The target is a polymerase nucleotidyl transferase domain-containing protein from Synechococcales.

Target sequence: MTSIPPPLVTREALRAFTQRLVEHLAPQKVILFGSQARGRARWDSDADILVVMPFEGSSFEQRLTMLQVGASSFPVDLLLCRPEAAAQRYDWGDPFIREALDHGEVLHG

Starting nanobody, numbered sequentially along the chain: QVQLVESGGGLVQAEGSLRLSCLVSGDVPLLLNVGWYRQAPGKQREFVARILGFIITRYADSVRGRFTISKDNSKKTLYLQMGSLQPEDTAVYYCRLVYRGTYWGQGTQVTVSS

Every structure and binding outcome described here is predicted by computation, and none is measured.

The first mutant carries p.Arg58Asp in the nanobody's CDR2, where the arginine only grazes target Glu56 and Gly57. The edit is expected to hurt greatly, and no reliable binding pose emerges. A likely reason is that it replaces a positive charge with a negative one near the target's glutamate.

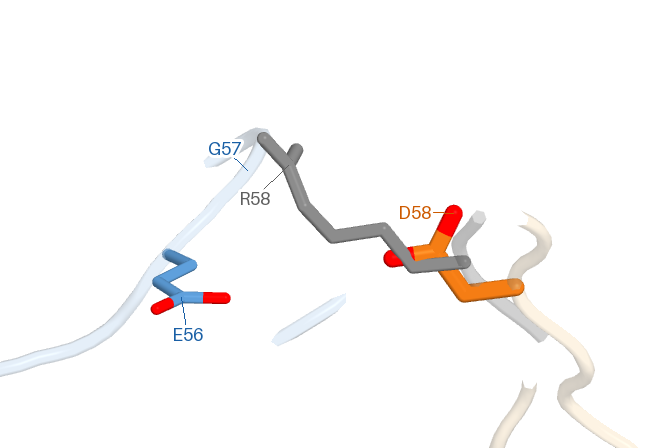
The edit p.Arg58Asp beside target Glu56 and Gly57, with the old side chain in gray, the new one in orange and target residues in blue. In every panel, a dashed line is a polar contact in that particular model; a bond that most other predictions lack is treated as absent in the text.

The next mutant combines p.Arg58Val with p.Tyr99His and p.Arg100Ser in CDR3. Tyr99 rests against target Glu23 and His24, while Arg100 holds Glu23 through packing, a salt bridge and a hydrogen bond between backbones. Together the edits are expected to hurt severely, leaving the nanobody's placement uncertain. Serine cannot supply the salt bridge, though any of the three changes may contribute.

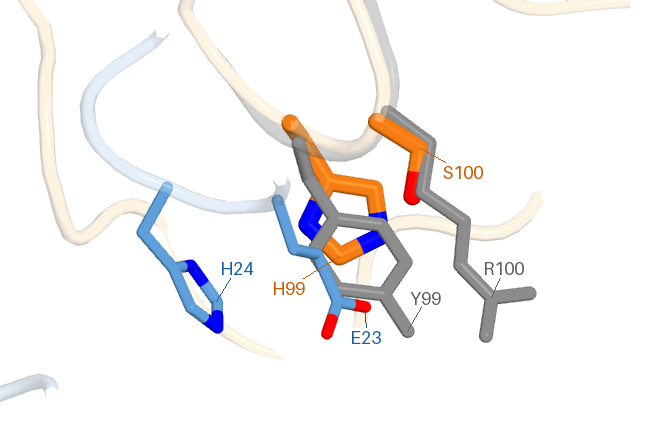
The edits p.Arg100Ser and p.Tyr99His with target Glu23 and His24.

Another mutant joins p.Leu32Ile in CDR1 to p.Val98Tyr and p.Tyr99Ser in CDR3. All three original residues lie against target His24, with Leu32 also reaching target Val69 and Tyr99 target Glu23. This set is expected to hurt badly. No dependable complex is predicted, perhaps because so much of the surface around His24 changes shape at once.

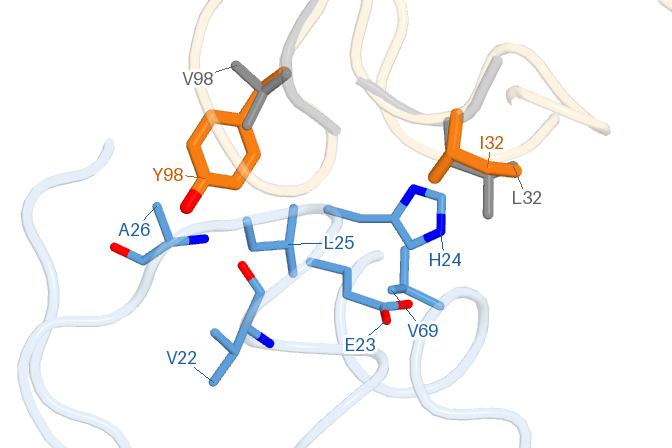
The edits p.Leu32Ile and p.Val98Tyr, overlaid on the earlier pose near target Glu23, His24 and Val69.

The edits p.Phe54Ile, p.Arg58Asp and p.Tyr99Val come together next. Phe54, in CDR2, hydrogen bonds through its backbone to target Gln68, while the other two have the contacts described above. The combination is expected to hurt heavily and yields no trustworthy pose. Since p.Arg58Asp is damaging alone, little can be concluded about its companions.

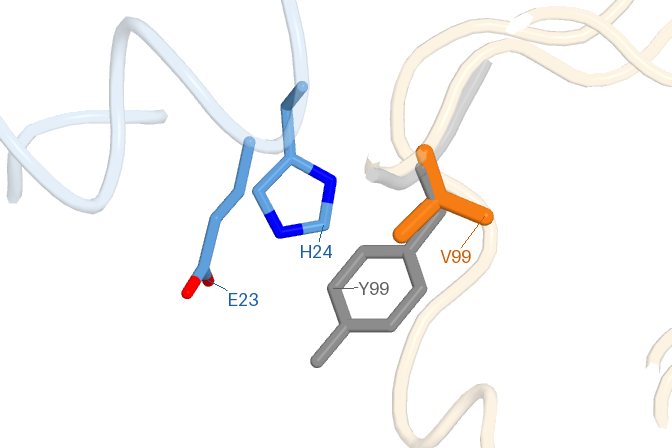
The edit p.Tyr99Val beside target Glu23 and His24.

With p.Gly53Gln, a side chain is added where a CDR2 glycine skims target Thr65, Gln68 and Val69. This is expected to hurt a great deal, and the binding geometry becomes uncertain. There may be no room for glutamine against the target helix, or the loop may need a backbone shape that glycine adopts more easily.

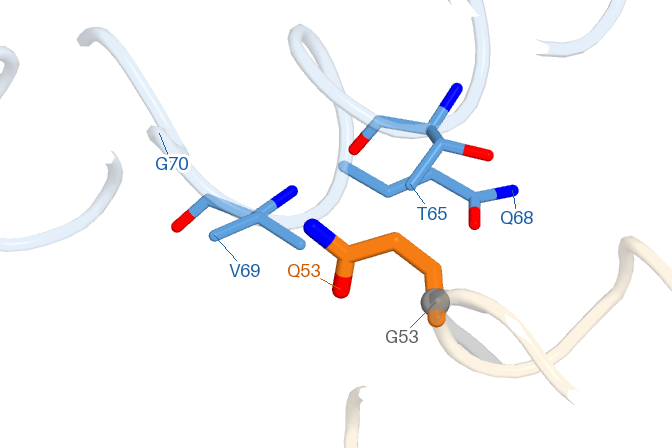
The edit p.Gly53Gln, overlaid on the earlier pose near target Thr65, Gln68 and Val69.

The single edit p.Leu32Ser changes the leucine that sits against target His24 and Val69. It is expected to hurt sharply, with no convincing pose remaining. A small polar serine probably cannot replace the hydrophobic contact that leucine provides.

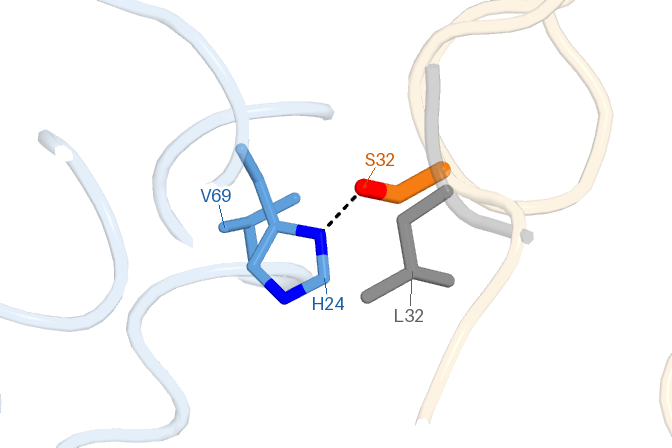
The edit p.Leu32Ser with target His24 and Val69.

A further mutant carries p.Phe54Leu, p.Ile56Thr and p.Val98Arg. Ile56, in CDR2, lies along target Glu61, Leu64 and Thr65, while Phe54 meets target Gln68 and Val98 target His24. The trio is expected to hurt greatly, and the nanobody cannot be placed reliably. Lost nonpolar contact along the helix and a bulky charge near His24 are both plausible causes.

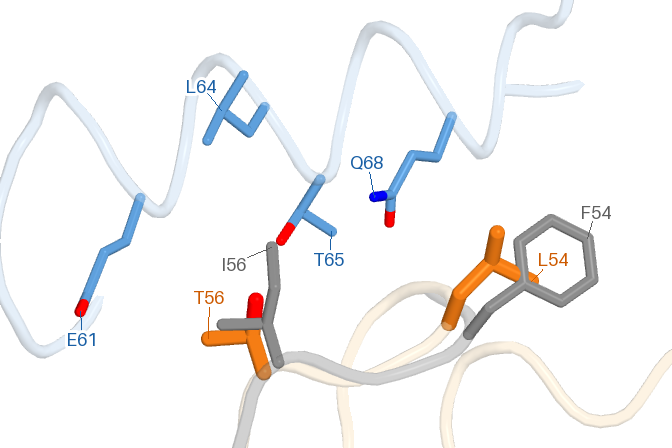
The edits p.Ile56Thr and p.Phe54Leu with target Glu61, Leu64, Thr65 and Gln68.

Still on the starting sequence, p.Leu30Glu alters a CDR1 leucine that only brushes target His24. The edit is expected to help, and this mutant becomes the current lead. Glu30 makes the same faint contact, so the contacts do not explain the gain. Glutamate may simply suit the edge of the interface better than a hydrophobic side chain.

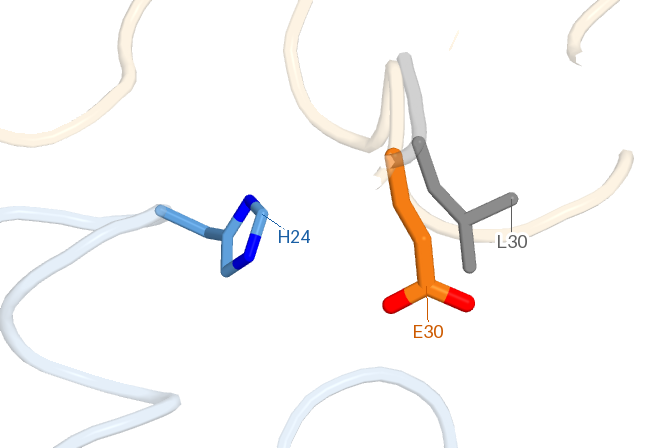
The edit p.Leu30Glu near target His24.

With Glu30 carried forward, the next mutant adds p.Pro29Asp, p.Leu52Asn and p.Ile56Phe. Pro29, in CDR1, has no lasting contact with the target; in CDR2, Leu52 leans on target Thr65 and Ile56 on target Leu64 and Thr65. These edits are expected to hurt severely. No clear pose results, and this mutant alone cannot show which change is responsible.

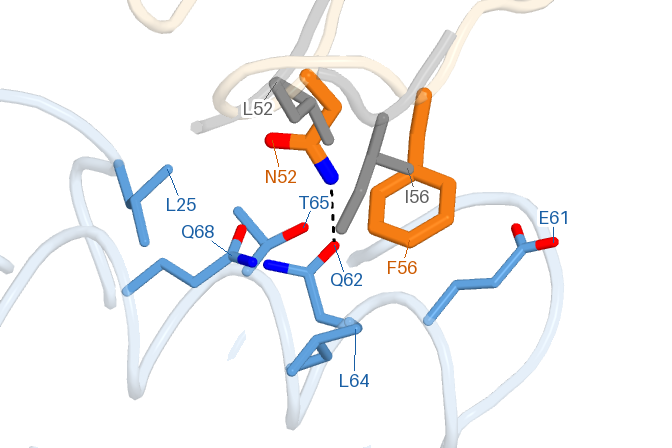
The edits p.Ile56Phe and p.Leu52Asn near target Glu61, Gln62, Leu64 and Thr65.

Taken alone, p.Pro29Asp replaces that unengaged proline in the current lead. It is expected to hurt, even though Asp29 forms a salt bridge with target Arg20. The contacts do not account for the loss; in this background, the new ion pair may not repay the loop rigidity given up with proline.

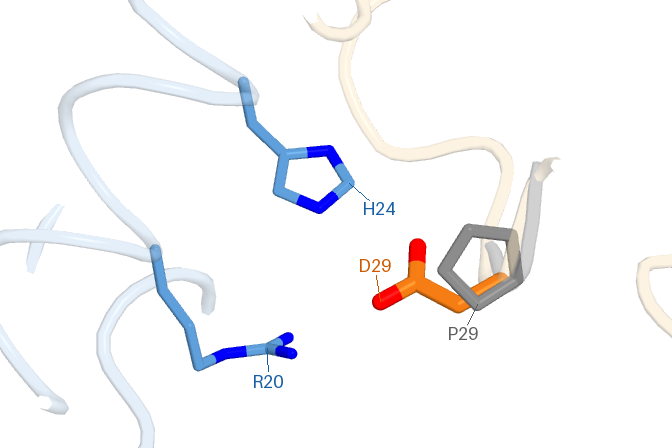
The edit p.Pro29Asp with target Arg20 and His24.

The following mutant has p.Leu52Asn, p.Phe54Tyr and p.Val98Phe. In the current lead, Leu52 meets target Thr65, Phe54 both rests on and hydrogen bonds to target Gln68, and Val98 lightly touches target Glu23 and His24. The set is expected to hurt badly and gives no reliable complex. Polarity at position 52 or bulk at position 98 could be at fault.

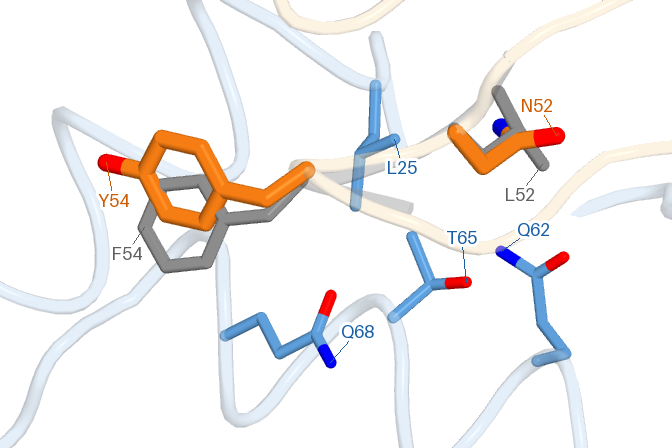
The edits p.Leu52Asn and p.Phe54Tyr, overlaid on the earlier pose near target Gln62, Thr65 and Gln68.

By itself, p.Leu52Asn exchanges the leucine against target Thr65 for a polar residue of similar size. This one edit is expected to hurt greatly, again leaving the pose undefined. The site appears to need a hydrophobic side chain, and its loss could suffice to explain both earlier mutants containing Asn52.

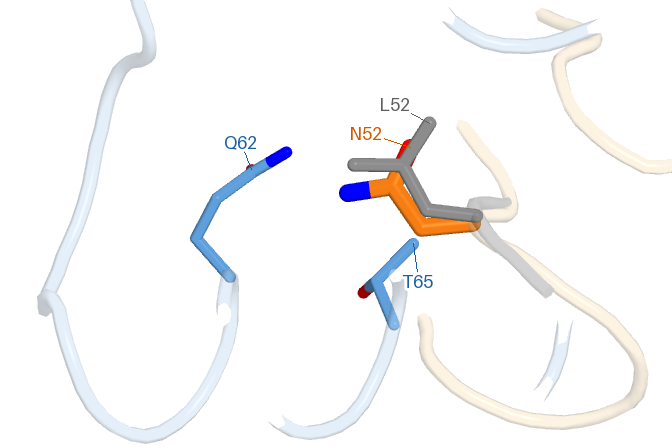
The edit p.Leu52Asn, overlaid on the earlier pose beside target Gln62 and Thr65.

In CDR3, p.Tyr99Leu swaps the ring lying against target Glu23 and His24 for an aliphatic side chain. The swap is expected to hurt heavily, and no dependable pose is found. Hydrophobicity alone seems insufficient here, perhaps because a flat ring fits the histidine better.

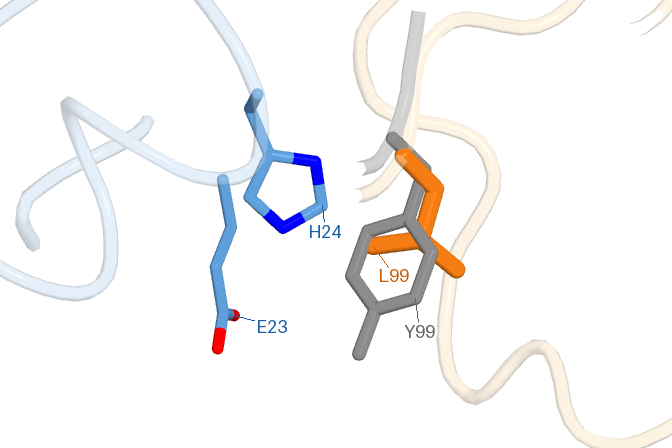
The edit p.Tyr99Leu with target Glu23 and His24.

At the same contact, p.Tyr99Asp introduces a short acidic side chain. It too is expected to hurt severely, with the nanobody's position left uncertain. Repulsion from target Glu23 may contribute, but the leucine result suggests that losing tyrosine is itself costly.

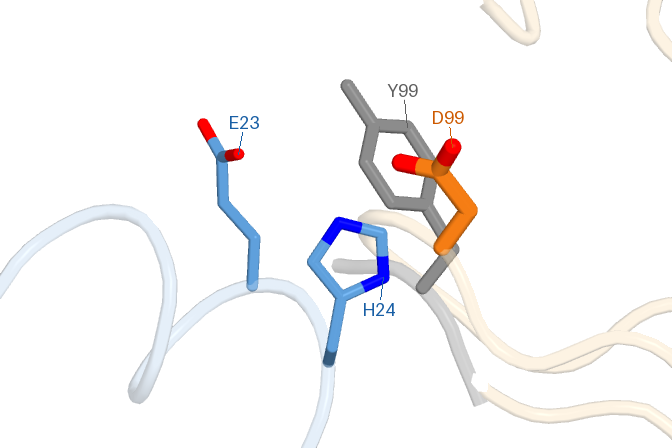
The edit p.Tyr99Asp with target Glu23 and His24.

The next mutant combines p.Phe54Tyr, p.Ile56Phe and p.Thr102Glu. Phe54 engages target Gln68, Ile56 lies on target Leu64 and Thr65, and Thr102 in CDR3 has no persistent partner on the target. The combination is expected to help, and all three edits join Glu30 in the current lead. Tyr54 stays against Gln68 without the backbone hydrogen bond, Phe56 covers target Glu61 and Leu64, and Glu102 makes no regular contact. A broader aromatic surface on the helix may explain the gain, although no edit can be credited separately.

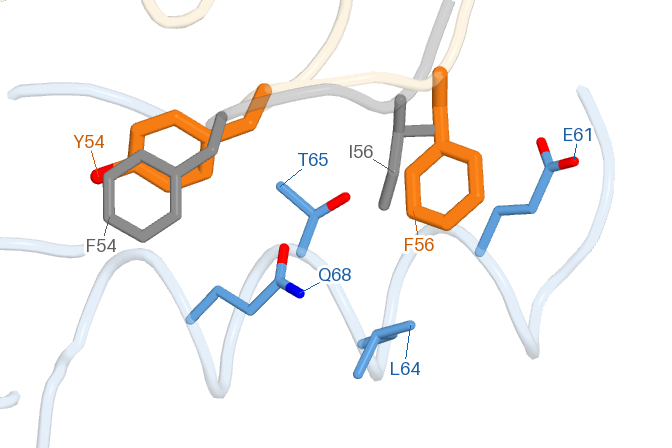
The edits p.Ile56Phe and p.Phe54Tyr with target Glu61, Leu64, Thr65 and Gln68.

On this background, p.Leu52Ile moves the branch point of the side chain that meets target Thr65. The change is expected to hurt. Ile52 still lies against Thr65, so no lost partner explains the result. Taken with the asparagine mutant, it suggests that shape matters here as well as hydrophobicity.

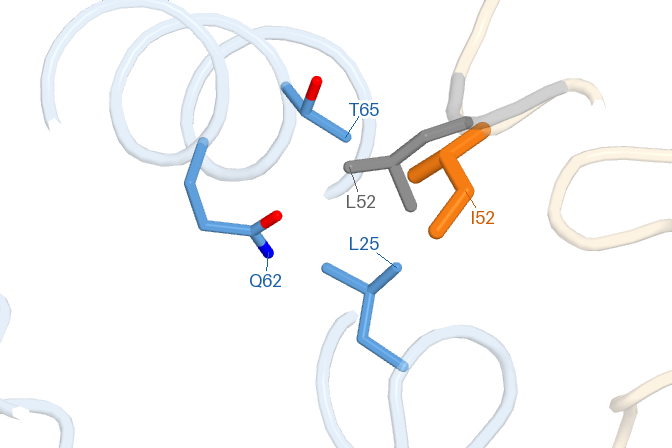
The edit p.Leu52Ile near target Leu25, Gln62 and Thr65.

The edit p.Glu30Leu restores the starting residue where glutamate grazes target His24. Reverting is expected to hurt greatly, so Glu30 stays. Leucine touches His24 just as lightly, and again the contacts offer no explanation, but the preference for glutamate now holds in two backgrounds.

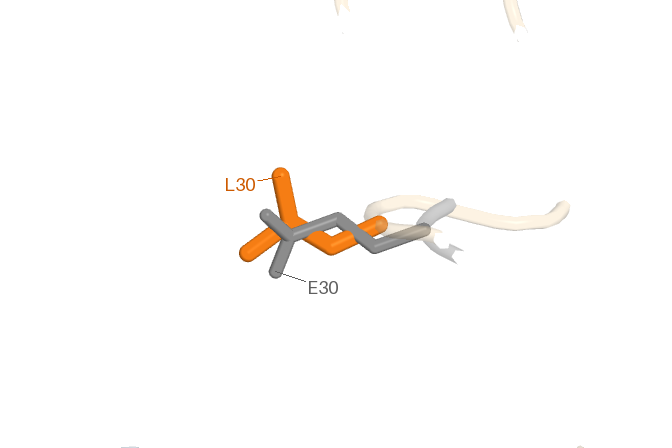
The edit p.Glu30Leu, with no target residue near enough to be drawn.

The edit p.Pro29Asp returns, now alongside Tyr54, Phe56 and Glu102, with the proline still lacking a stable target contact. Here it is expected to help, and the mutant becomes the current lead. Asp29 again forms a salt bridge with target Arg20 and this time also hydrogen bonds to target His24, despite lying near the like charge of target Glu23. The intervening edits may seat the nanobody so that the aspartate is better accommodated.

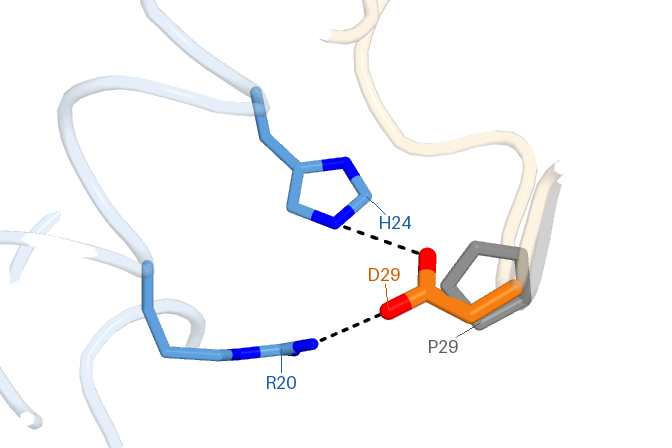
The edit p.Pro29Asp beside target Arg20 and His24.

This mutant is the best design overall, carrying p.Pro29Asp, p.Leu30Glu, p.Phe54Tyr, p.Ile56Phe and p.Thr102Glu. Relative to the start, these edits together are expected to help greatly, although the interface is predicted with only moderate confidence. In this complex, Glu30 also forms a salt bridge with target Arg20, a possible clue to its earlier benefit.

Final sequence: QVQLVESGGGLVQAEGSLRLSCLVSGDVDELLNVGWYRQAPGKQREFVARILGYIFTRYADSVRGRFTISKDNSKKTLYLQMGSLQPEDTAVYYCRLVYRGEYWGQGTQVTVSS

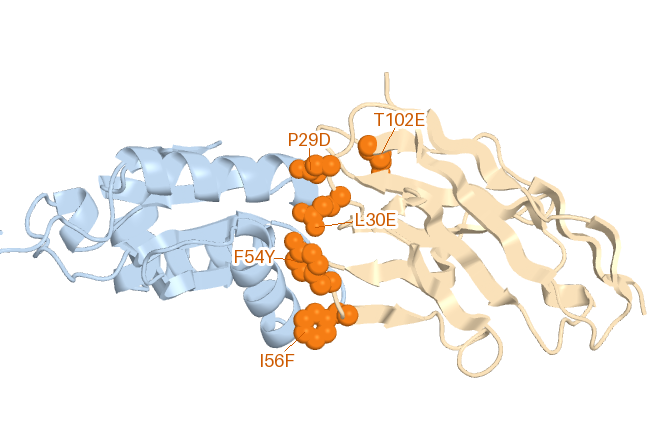
The whole final complex, with the target in pale blue, the nanobody in pale orange and side chains that differ from the start as orange spheres.

The predictions favor a binder that engages two helical patches on this target. Around target Arg20, Glu23 and His24, they favor a mix of complementary charge and close packing. Binder Glu30 and Asp29 pair with Arg20, although the aspartate helps only once the edits at 54, 56 and 102 are present. Binder Arg100 pairs with Glu23, while the hydrophobic Leu32 and aromatic Tyr99 lie against His24 and Asn33 hydrogen bonds to its backbone.

Along the target helix from Glu61 to Val69, the predictions favor leucine at binder position 52 and glycine at 53, with aromatic rings at 54 and 56 supported only as part of a combined change. Nearby, binder Arg50 hydrogen bonds to the backbone of target Glu56, and Arg58 is best retained. The changes to avoid are small polar residues at 32 or 52, isoleucine at 52, a long side chain at 53, an acid at 58, leucine at 30 and loss of the tyrosine at 99. Faint contact does not make a position free to change, since single edits at 30, 53 and 58 all have large effects on predicted binding.